The most distinctive residue at this site on FliL, a flagellar protein from an unclassified Burkholderia, is a phenylalanine in a proline-rich loop. The starting nanobody surrounds it with side chains from CDR2, CDR3 and the framework.

Target sequence: MLIWGGGGTVLLTALAAGGIWSYQNQAANTPHAAAPPAAADTHKYISVDRIVVMLRMPPDAGFVPPYVEETHYAVLDLVLKTTPAQEAMARAHIPLLRSIAVRVAARYTLEDVRRKNLSEISASLNRAFISSYKGRHVEMPFEKAMISRLLVE

Starting nanobody: QVQLVESGGGLVQAGDSLRLSCAASGLTVSDVNVGWFRQAPGREREFVASIRRSGTTTYGTDSVKGRFAISRDNAKNTMYLQMNSLKPEDTAVYYCAANVLLNPFRRKNYWGQGTQVTVSS

The predicted pose of the binder on its target:
């Protein structure tokens, strides 16, 4: 049974009171330190693969090698870090997340993507997601999105 | 329909000058990047010179930069390549090209049919 101890905020704590009690009774195979339920609320990871985005052309690029047409694109794979409780909602929102990701990435040129590191691109995506959910007055059903793959052509 | 038509090629002696012209229709030369390429027999087409919308010029090699000058006449919707101190290695078909931003994500080159420049001796 859950024990008092961290109402409303106890998502965090392994229900410290209950964890301590279980801790004392469950110290069978660990050297003296009963682990609280380690990661009892394990995260869920959702793949959002093959987000294809046309990249922006610089408005006044130099005249480059002779070819008939030039387009560039990026292929982006994301992983959403969520929880078992939020997983279903996060999956239902994947089309929204794809749309937001496309809009963010479509602002980049090929050179922008080549010069930026993944941290900068990831931060921009997460800011756009957070802003979108805040504007909709809906809780974001995942903690963050991580870039698992980025290819450019 | 975009059309680029070169003129002014021919057979000349080493050391001579030629001025190539490229008349454009279906686009405005001041609104796009325009330039010249050349292709010698058995070789790949190579960049010679360009002029951007801004007026900025770029040349393919230092040898060309010192001898060739690209310009445009917006009133005639025409681009020029002034070629001075011609050498036998300048012998090629010269192509006019326009590089056009069709939309924010797509760029296309339009090409003329080419004009032959032959430099003897």
């Amino acid at each position: 049974m859950l024990i008092w101890g961290g109402g409303g905020t106890v998502l965090l704590t392994a229900l410290a009171a209950g964890g301590i009690w279980s801790y004392q009774n469950q110290a069978a195979n660990t050297p003296h330190a009963a682990a609280p339920p380690a990661a009892a609320d394990t995260h869920k990871y959702i793949s959002v693969d093959r987000i294809v985005v046309m990249l922006r052309m610089p408005p006044d690029a130099g005249f480059v090698p002779p070819y008939v047409e030039e387009t560039h694109y990026a292929v982006l794979d994301l992983v959403l870090k969520t929880t078992p409780a939020q997983e279903a909602m996060a999956r239902a929102h994947i089309p929204l997340l794809r749309s937001i990701a496309v809009r963010v990435a479509a602002r980049y040129t090929l050179e922008d993507v080549r010069r930026k590191n993944l941290s900068e691109i990831s931060a921009s995506l997460n800011r756009a997601f957070i802003s979108s959910y805040k504007g909709r007055h809906v809780e974001m059903p995942f903690e963050k999105a991580m870039i698992s793959r980025l290819l450019v052509e | 329909q975009v059309q680029l038509v070169e003129s002014g090629g021919g057979l000349v002696q080493a050391g001579d000058s030629l001025r190539l012209s490229c008349a454009a229709s279906g686009l405005t030369v001041s609104d796009v990047n325009v330039g010249w390429f050349r292709q010698a027999p058995g070789r790949e087409r190579e960049f010679v010179a360009s002029i951007r919308r801004s007026g900025t010029t770029t040349y393919g090699t230092d040898s060309v930069k010192g001898r060739f000058a690209i310009s445009r006449d917006n009133a005639k919707n025409t681009m020029y390549l002034q070629m001075n101190s011609l050498k036998p290695e300048d012998t090629a078909v010269y192509y006019c090209a326009a590089n056009v931003l069709l939309n924010p994500f797509r760029r296309k080159n339009y090409w003329g049919q080419g004009t032959q420049v032959t430099v003897s001796s």

That phenylalanine is target Phe63, with numbering running sequentially along each chain rather than by an antibody scheme. Every structure and outcome here comes from a computer prediction, with nothing measured in an assay. All edits are to the nanobody, and each step is compared with the parent sequence, meaning the best design up to that point.

### Step 1: Asn109 to Asp

Asn109 in CDR3 lies against target Tyr67 and hydrogen bonds to the backbone of Tyr67 and Val68. With Asp there, the design comes out behind in the prediction. No reliable pose emerges, but since the two side chains are similar in shape, the added negative charge is a plausible cause.

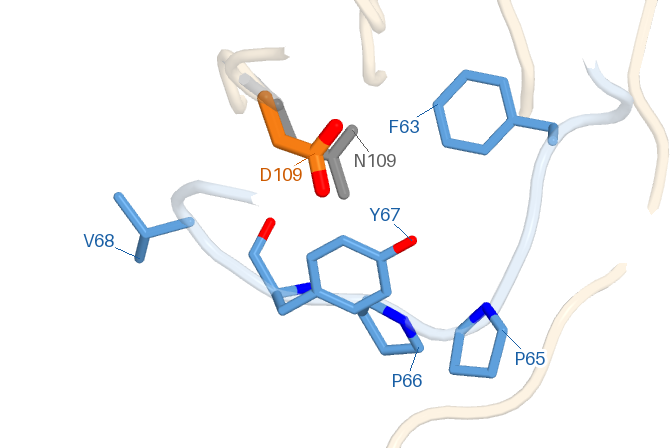
Asn109 to Asp, overlaid on the parent pose, with the old side chain in gray, the new one in orange and target residues including Phe63, Tyr67 and Val68 in blue. Each close-up shows one of several predicted models, with close polar atoms joined by dashes; the text goes by what most predictions agree on, which may be fewer bonds.

### Step 2: Asn99 to Arg

Asn99, also in CDR3, rests against target Phe63. The Arg variant is a poorer predicted binder. Its placement on the target is uncertain, so contacts cannot explain the loss.

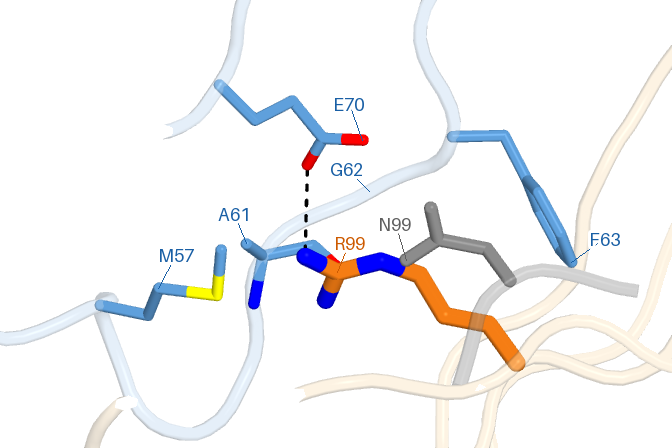
Asn99 to Arg, near target Gly62, Phe63 and Glu70.

### Step 3: Arg52 to Tyr, Ala98 to Trp

Arg52 in CDR2 lies along target Asp60 and hydrogen bonds to its backbone, while Ala98 in CDR3 only grazes target Phe63. The pair falls behind in the prediction. There is no dependable model of the complex, and either bulky ring could be responsible.

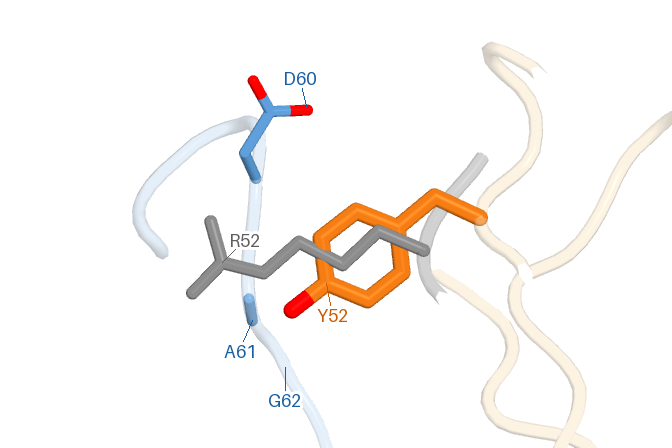
Arg52 to Tyr, beside target Asp60, Ala61 and Gly62.

### Step 4: Leu101 to Ile, Lys108 to Arg

In CDR3, Leu101 contacts target Met57, and Lys108 contacts target Val68 and Glu69. Changing both gives a much poorer predicted binder, with no trustworthy pose to show why. Keeping each residue in its chemical class is evidently no guarantee of keeping the fit.

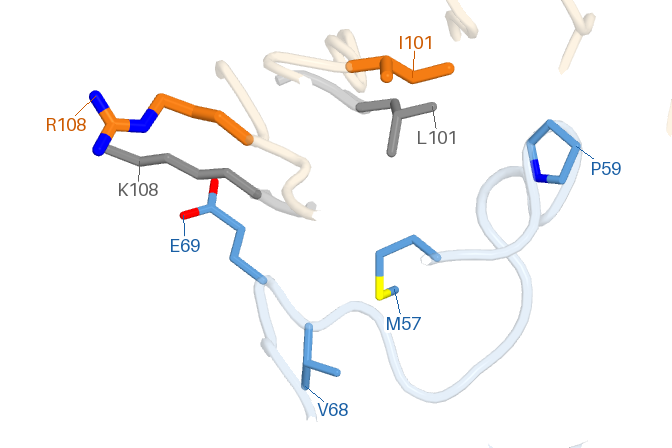
Leu101 to Ile and Lys108 to Arg, with target Met57, Pro59, Val68 and Glu69.

### Step 5: Ser54 to Gly, Pro104 to Gly

Ser54 in CDR2 brushes target Asp60, and Pro104 in CDR3 shares a main-chain hydrogen bond with target Met57. This variant comes out far behind in the prediction and cannot be placed with confidence. Glycine adds flexibility, so losing the proline may loosen CDR3, though the Ser54 edit could also contribute.

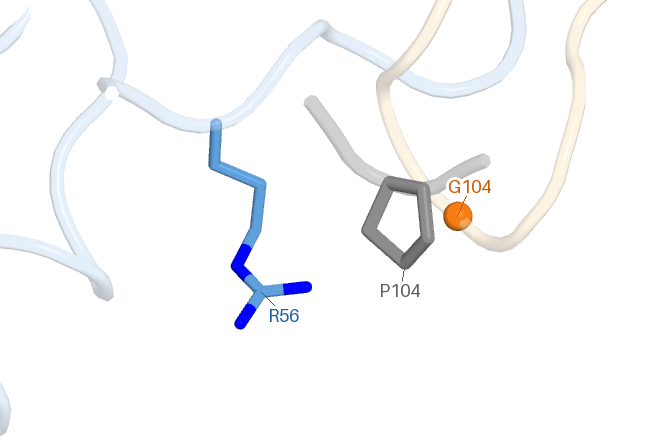
Pro104 to Gly, overlaid on the parent pose next to target Arg56.

### Step 6: Asn33 to Arg, Phe105 to Tyr

Asn33 in CDR1 hydrogen bonds to the backbone of target Ala61. Phe105 in CDR3 covers a patch formed by target Met54, Leu55, Arg56 and Ala106. The result is a poorer predicted binder with no settled pose to interpret, and the starting design remains the parent sequence.

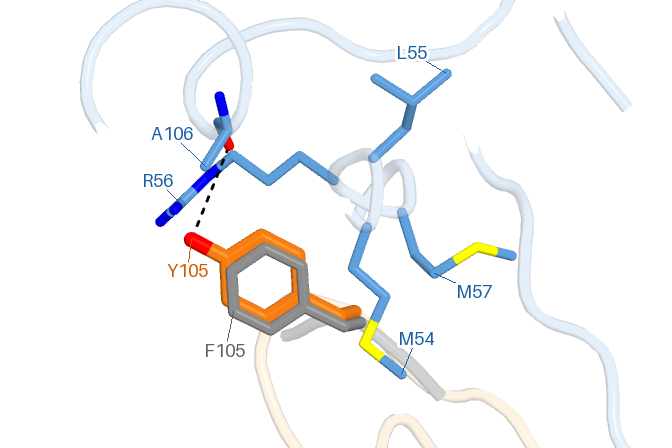
Phe105 to Tyr, with target Met54, Leu55, Arg56 and Ala106.

### Step 7: Asn33 to Thr, Phe105 to Tyr

The same positions change, Asn33 at target Ala61 and Phe105 on the patch around target Leu55. This combination comes out ahead in the prediction and becomes the parent sequence.

Thr33 keeps the bond to target Ala61 and also reaches Phe63, while Tyr105 keeps the ring's packing and adds a hydrogen bond to target Arg56. Nearby, binder Arg53 trades its bond with target Pro59 for one with Asp60. Only position 33 differs from step 6, so Thr is preferred to Arg there, probably because a compact side chain fits beside the target loop. Tyr105's own contribution is not isolated.

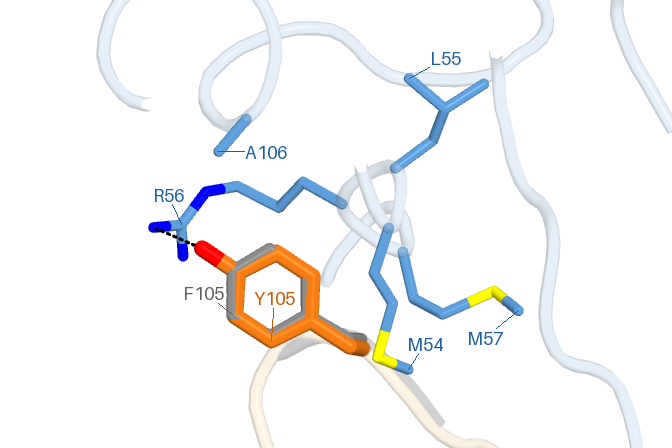
Phe105 to Tyr, shown against target Met54 through Met57 and Ala106.

### Step 8: Arg52 to Ile, Ala98 to Met

Arg52 now lies against target Asp60 and Ala61, and Ala98 still only skims target Phe63. The prediction puts the variant far behind. Ile52 makes only glancing contact, Met98 adds little, and binder Arg53 and Ser54 lose hydrogen bonds to target Asp60. The long Arg52 side chain may help seat CDR2, although the Ala98 edit could share the blame.

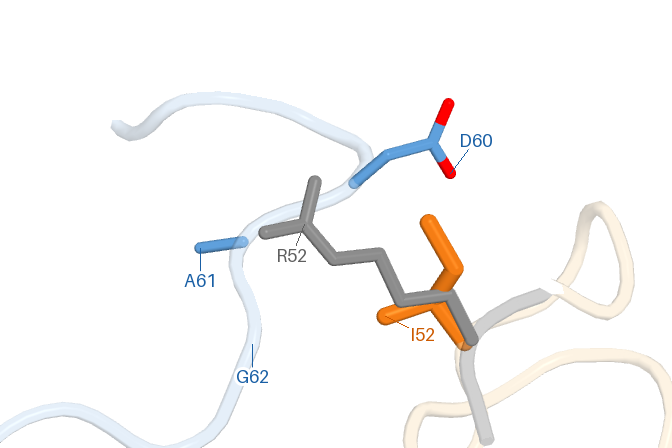
Arg52 to Ile, beside target Asp60, Ala61 and Gly62.

### Step 9: Gly35 to Tyr, Arg107 to Asn

Gly35 in CDR1 sits at the fringe of target Phe63. Arg107 in CDR3 contacts target Met57 and hydrogen bonds to the backbone of Pro58 and Glu70. Together the edits make a far poorer predicted binder, whose pose is unresolved. Tyr may crowd the space for Phe63, or Asn may lack arginine's reach.

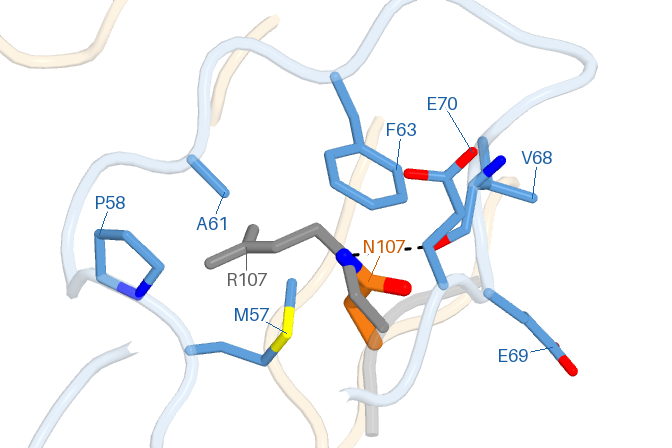
Arg107 to Asn, among target residues including Met57, Pro58 and Glu70.

### Step 10: Thr33 to Gly, Ser54 to Gln

Thr33 engages target Ala61 and Phe63, and Ser54 now bonds to target Asp60 through both backbone and side chain. The design comes out well behind in the prediction. Both new residues make only faint contact, and those hydrogen bonds disappear. Gly has no side chain to offer, and Gln is probably too long to stand in for serine.

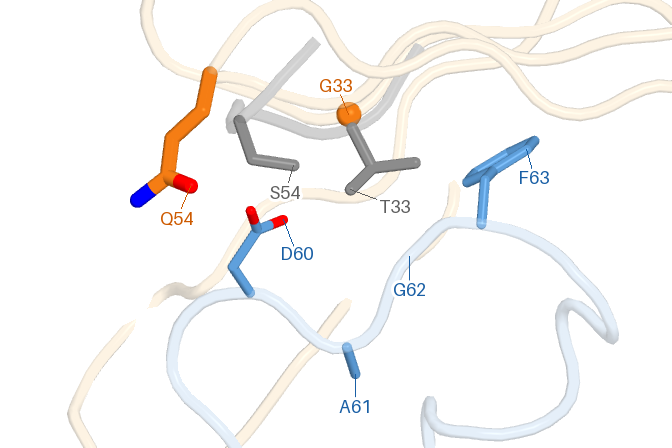
Thr33 to Gly and Ser54 to Gln, along target Asp60 through Phe63.

### Step 11: Asn99 to Leu, Tyr105 to Phe

Asn99 touches target Phe63, and Tyr105 hydrogen bonds to target Arg56 while covering its patch. The prediction is about level, and the parent sequence stays. Leu99 still meets Phe63, and Phe105 keeps the packing without the bond. This suggests that the ring matters more than its hydroxyl, unless the two edits offset each other.

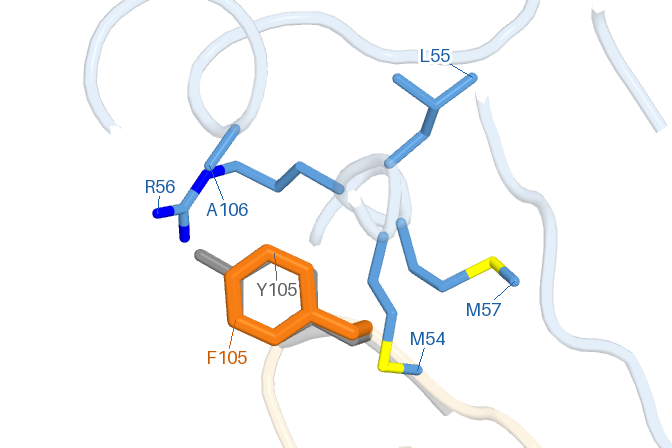
Tyr105 to Phe, with target Met54, Leu55, Arg56 and Ala106.

### Step 12: Arg53 to Leu, Ala97 to Met

Arg53 in CDR2 bonds through its backbone to target Asp60, and Ala97 in CDR3 sits against target Phe63. A much poorer predicted binder results, without a reliable pose. One possibility is that Met takes up room the Phe63 ring needs, but the edits cannot be separated.

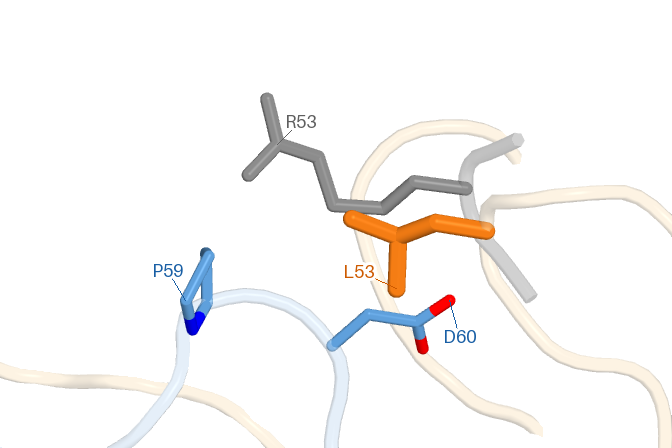
Arg53 to Leu, near target Pro59 and Asp60.

### Step 13: Asn99 to Arg, Asn109 to Gln

Both asparagines now contact target Phe63, and Asn109 also bonds to the backbone of target Tyr67. The variant is a better predicted binder, so both edits carry forward.

Arg99 stays against target Phe63, hydrogen bonds to the Gly62 backbone and forms a salt bridge with Glu70. Gln109 keeps the Phe63 contact but gives up the Tyr67 bond. Arginine's long stem and charged tip seem well suited to a spot with both a ring and a carboxylate. Yet the same edit loses in step 2, so any benefit apparently depends on Gln109, the step 7 edits or both.

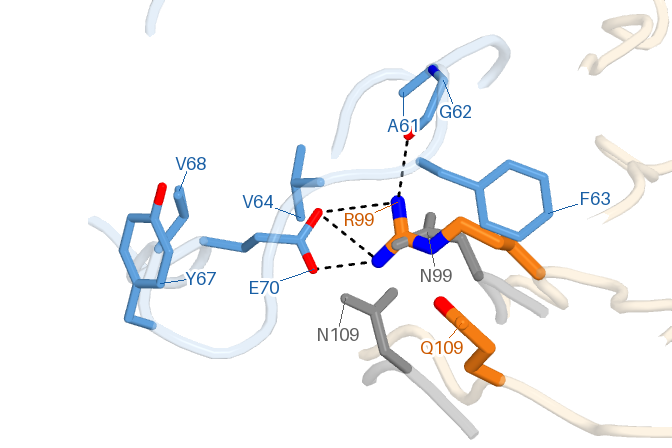
Asn99 to Arg and Asn109 to Gln, with target Gly62, Phe63, Tyr67 and Glu70.

### Step 14: Gln109 to Gly

Gln109 leans on target Phe63. Removing its side chain leaves the design far behind in the prediction. Gly109 has no consistent contact with the target, so the likely cost is lost packing around Phe63, perhaps along with a floppier CDR3.

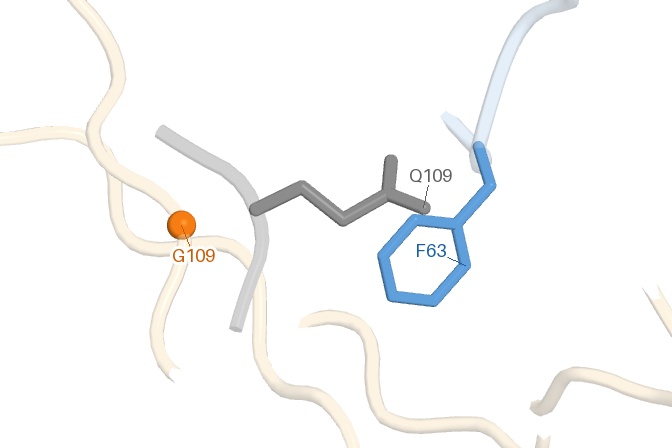
Gln109 to Gly, next to target Phe63.

### Step 15: Gly35 to Pro, Arg52 to Ser

Gly35 scarcely reaches target Phe63, whereas Arg52 lies on target Asp60 and Ala61 and bonds to the Asp60 backbone. This is a far poorer predicted binder. Pro35 gains contact with Phe63, but binder Thr33 and Ser50 lose theirs, and Ser52 has no lasting hold on the target. The new contact appears to come at the expense of the existing fit.

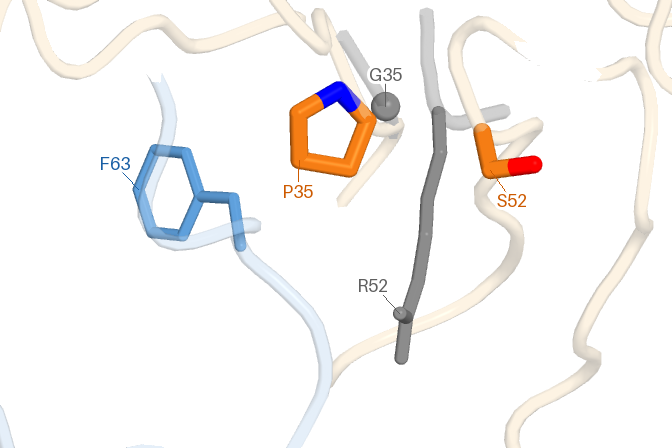
Gly35 to Pro and Arg52 to Ser, with target Phe63 and the parent binder overlaid on the new pose.

### Step 16: Ser54 to Asn, Arg99 to Val

Ser54 hydrogen bonds to target Asp60, and Arg99 links target Gly62, Phe63 and Glu70. In the prediction, the pair comes out behind by a wide margin. Asn54 loses steady contact, while Val99 touches target Ala61 and Phe63 but cannot form a salt bridge. Either loss of polar contacts could account for the drop.

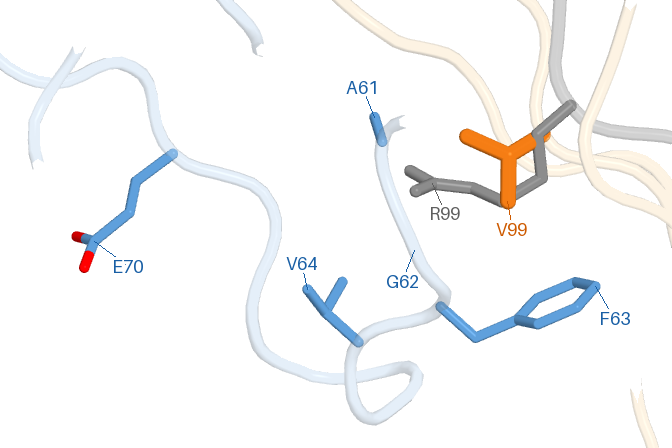
Arg99 to Val, with target Ala61, Gly62, Phe63 and Glu70.

### Step 17: Arg106 to Tyr

Binder Arg106 in CDR3 pairs with target Glu69 in the starting design, but by now it merely brushes target Met57. Tyr comes out ahead in the prediction and joins the parent sequence. It makes the same light contact, while neighbouring Arg107 gains a salt bridge with target Glu70. Tyrosine's own contacts do not explain the gain, which may come indirectly from how CDR3 sits.

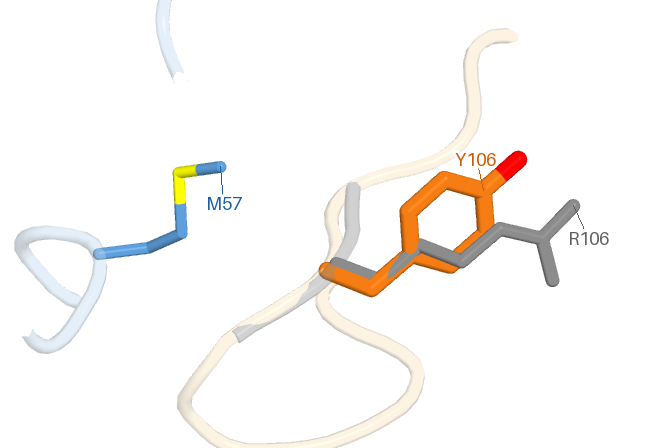
Arg106 to Tyr, near target Met57.

### Step 18: Arg53 to Gly, Ser54 to Phe

Both of these CDR2 residues hydrogen bond to target Asp60. Replacing them yields a much poorer predicted binder, and the parent sequence is kept. Neither new residue stays in contact with the target, and binder Arg107 loses its salt bridge to target Glu70. Losing the hold on Asp60 is the likely cause, since a phenyl ring cannot replace a hydroxyl at a carboxylate.

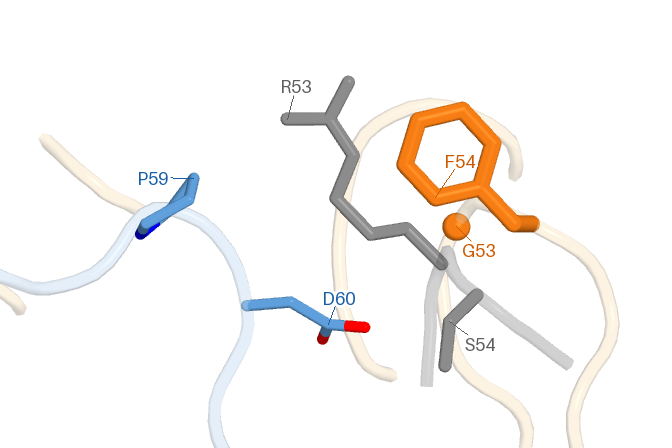
Arg53 to Gly and Ser54 to Phe, beside target Pro59 and Asp60.

### The resulting design

The best design is the one from step 17, a far better predicted binder than the start, with a confidently modelled interface. It carries Asn33 to Thr, Asn99 to Arg, Phe105 to Tyr, Arg106 to Tyr and Asn109 to Gln.

Final sequence: QVQLVESGGGLVQAGDSLRLSCAASGLTVSDVTVGWFRQAPGREREFVASIRRSGTTTYGTDSVKGRFAISRDNAKNTMYLQMNSLKPEDTAVYYCAARVLLNPYYRKQYWGQGTQVTVSS

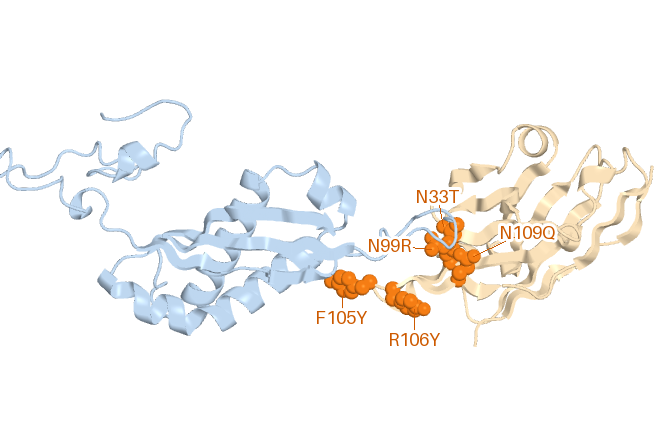
The whole final complex, with the target in pale blue, the binder in pale orange and the side chains that differ from the start as orange spheres.

The predictions favor a binder that encloses target Phe63, here using Thr33, Phe37, Phe47, Ser50, Ala97, Arg99 and Gln109. Small residues suit positions 33, 35 and 97, while the longer Arg99 and Gln109 are favored as a pair.

Around that pocket, the favored designs give the target's acidic residues polar partners. Binder Arg52, Arg53 and a small, hydrogen-bonding Ser54 hold Asp60, and Arg99 and Arg107 pair with Glu70. Along target Met54 to Met57, they keep binder Leu101, Pro104 and an aromatic ring at 105, with Tyr preferred to Arg at 106.

The predictions argue against glycine at binder positions 33, 104 or 109, bulky residues at 33, 35 or 97, and replacing the CDR2 residues that meet target Asp60. Most of those warnings rest on paired edits, so the firmest is the one tested alone: keep a side chain at 109 that can reach target Phe63.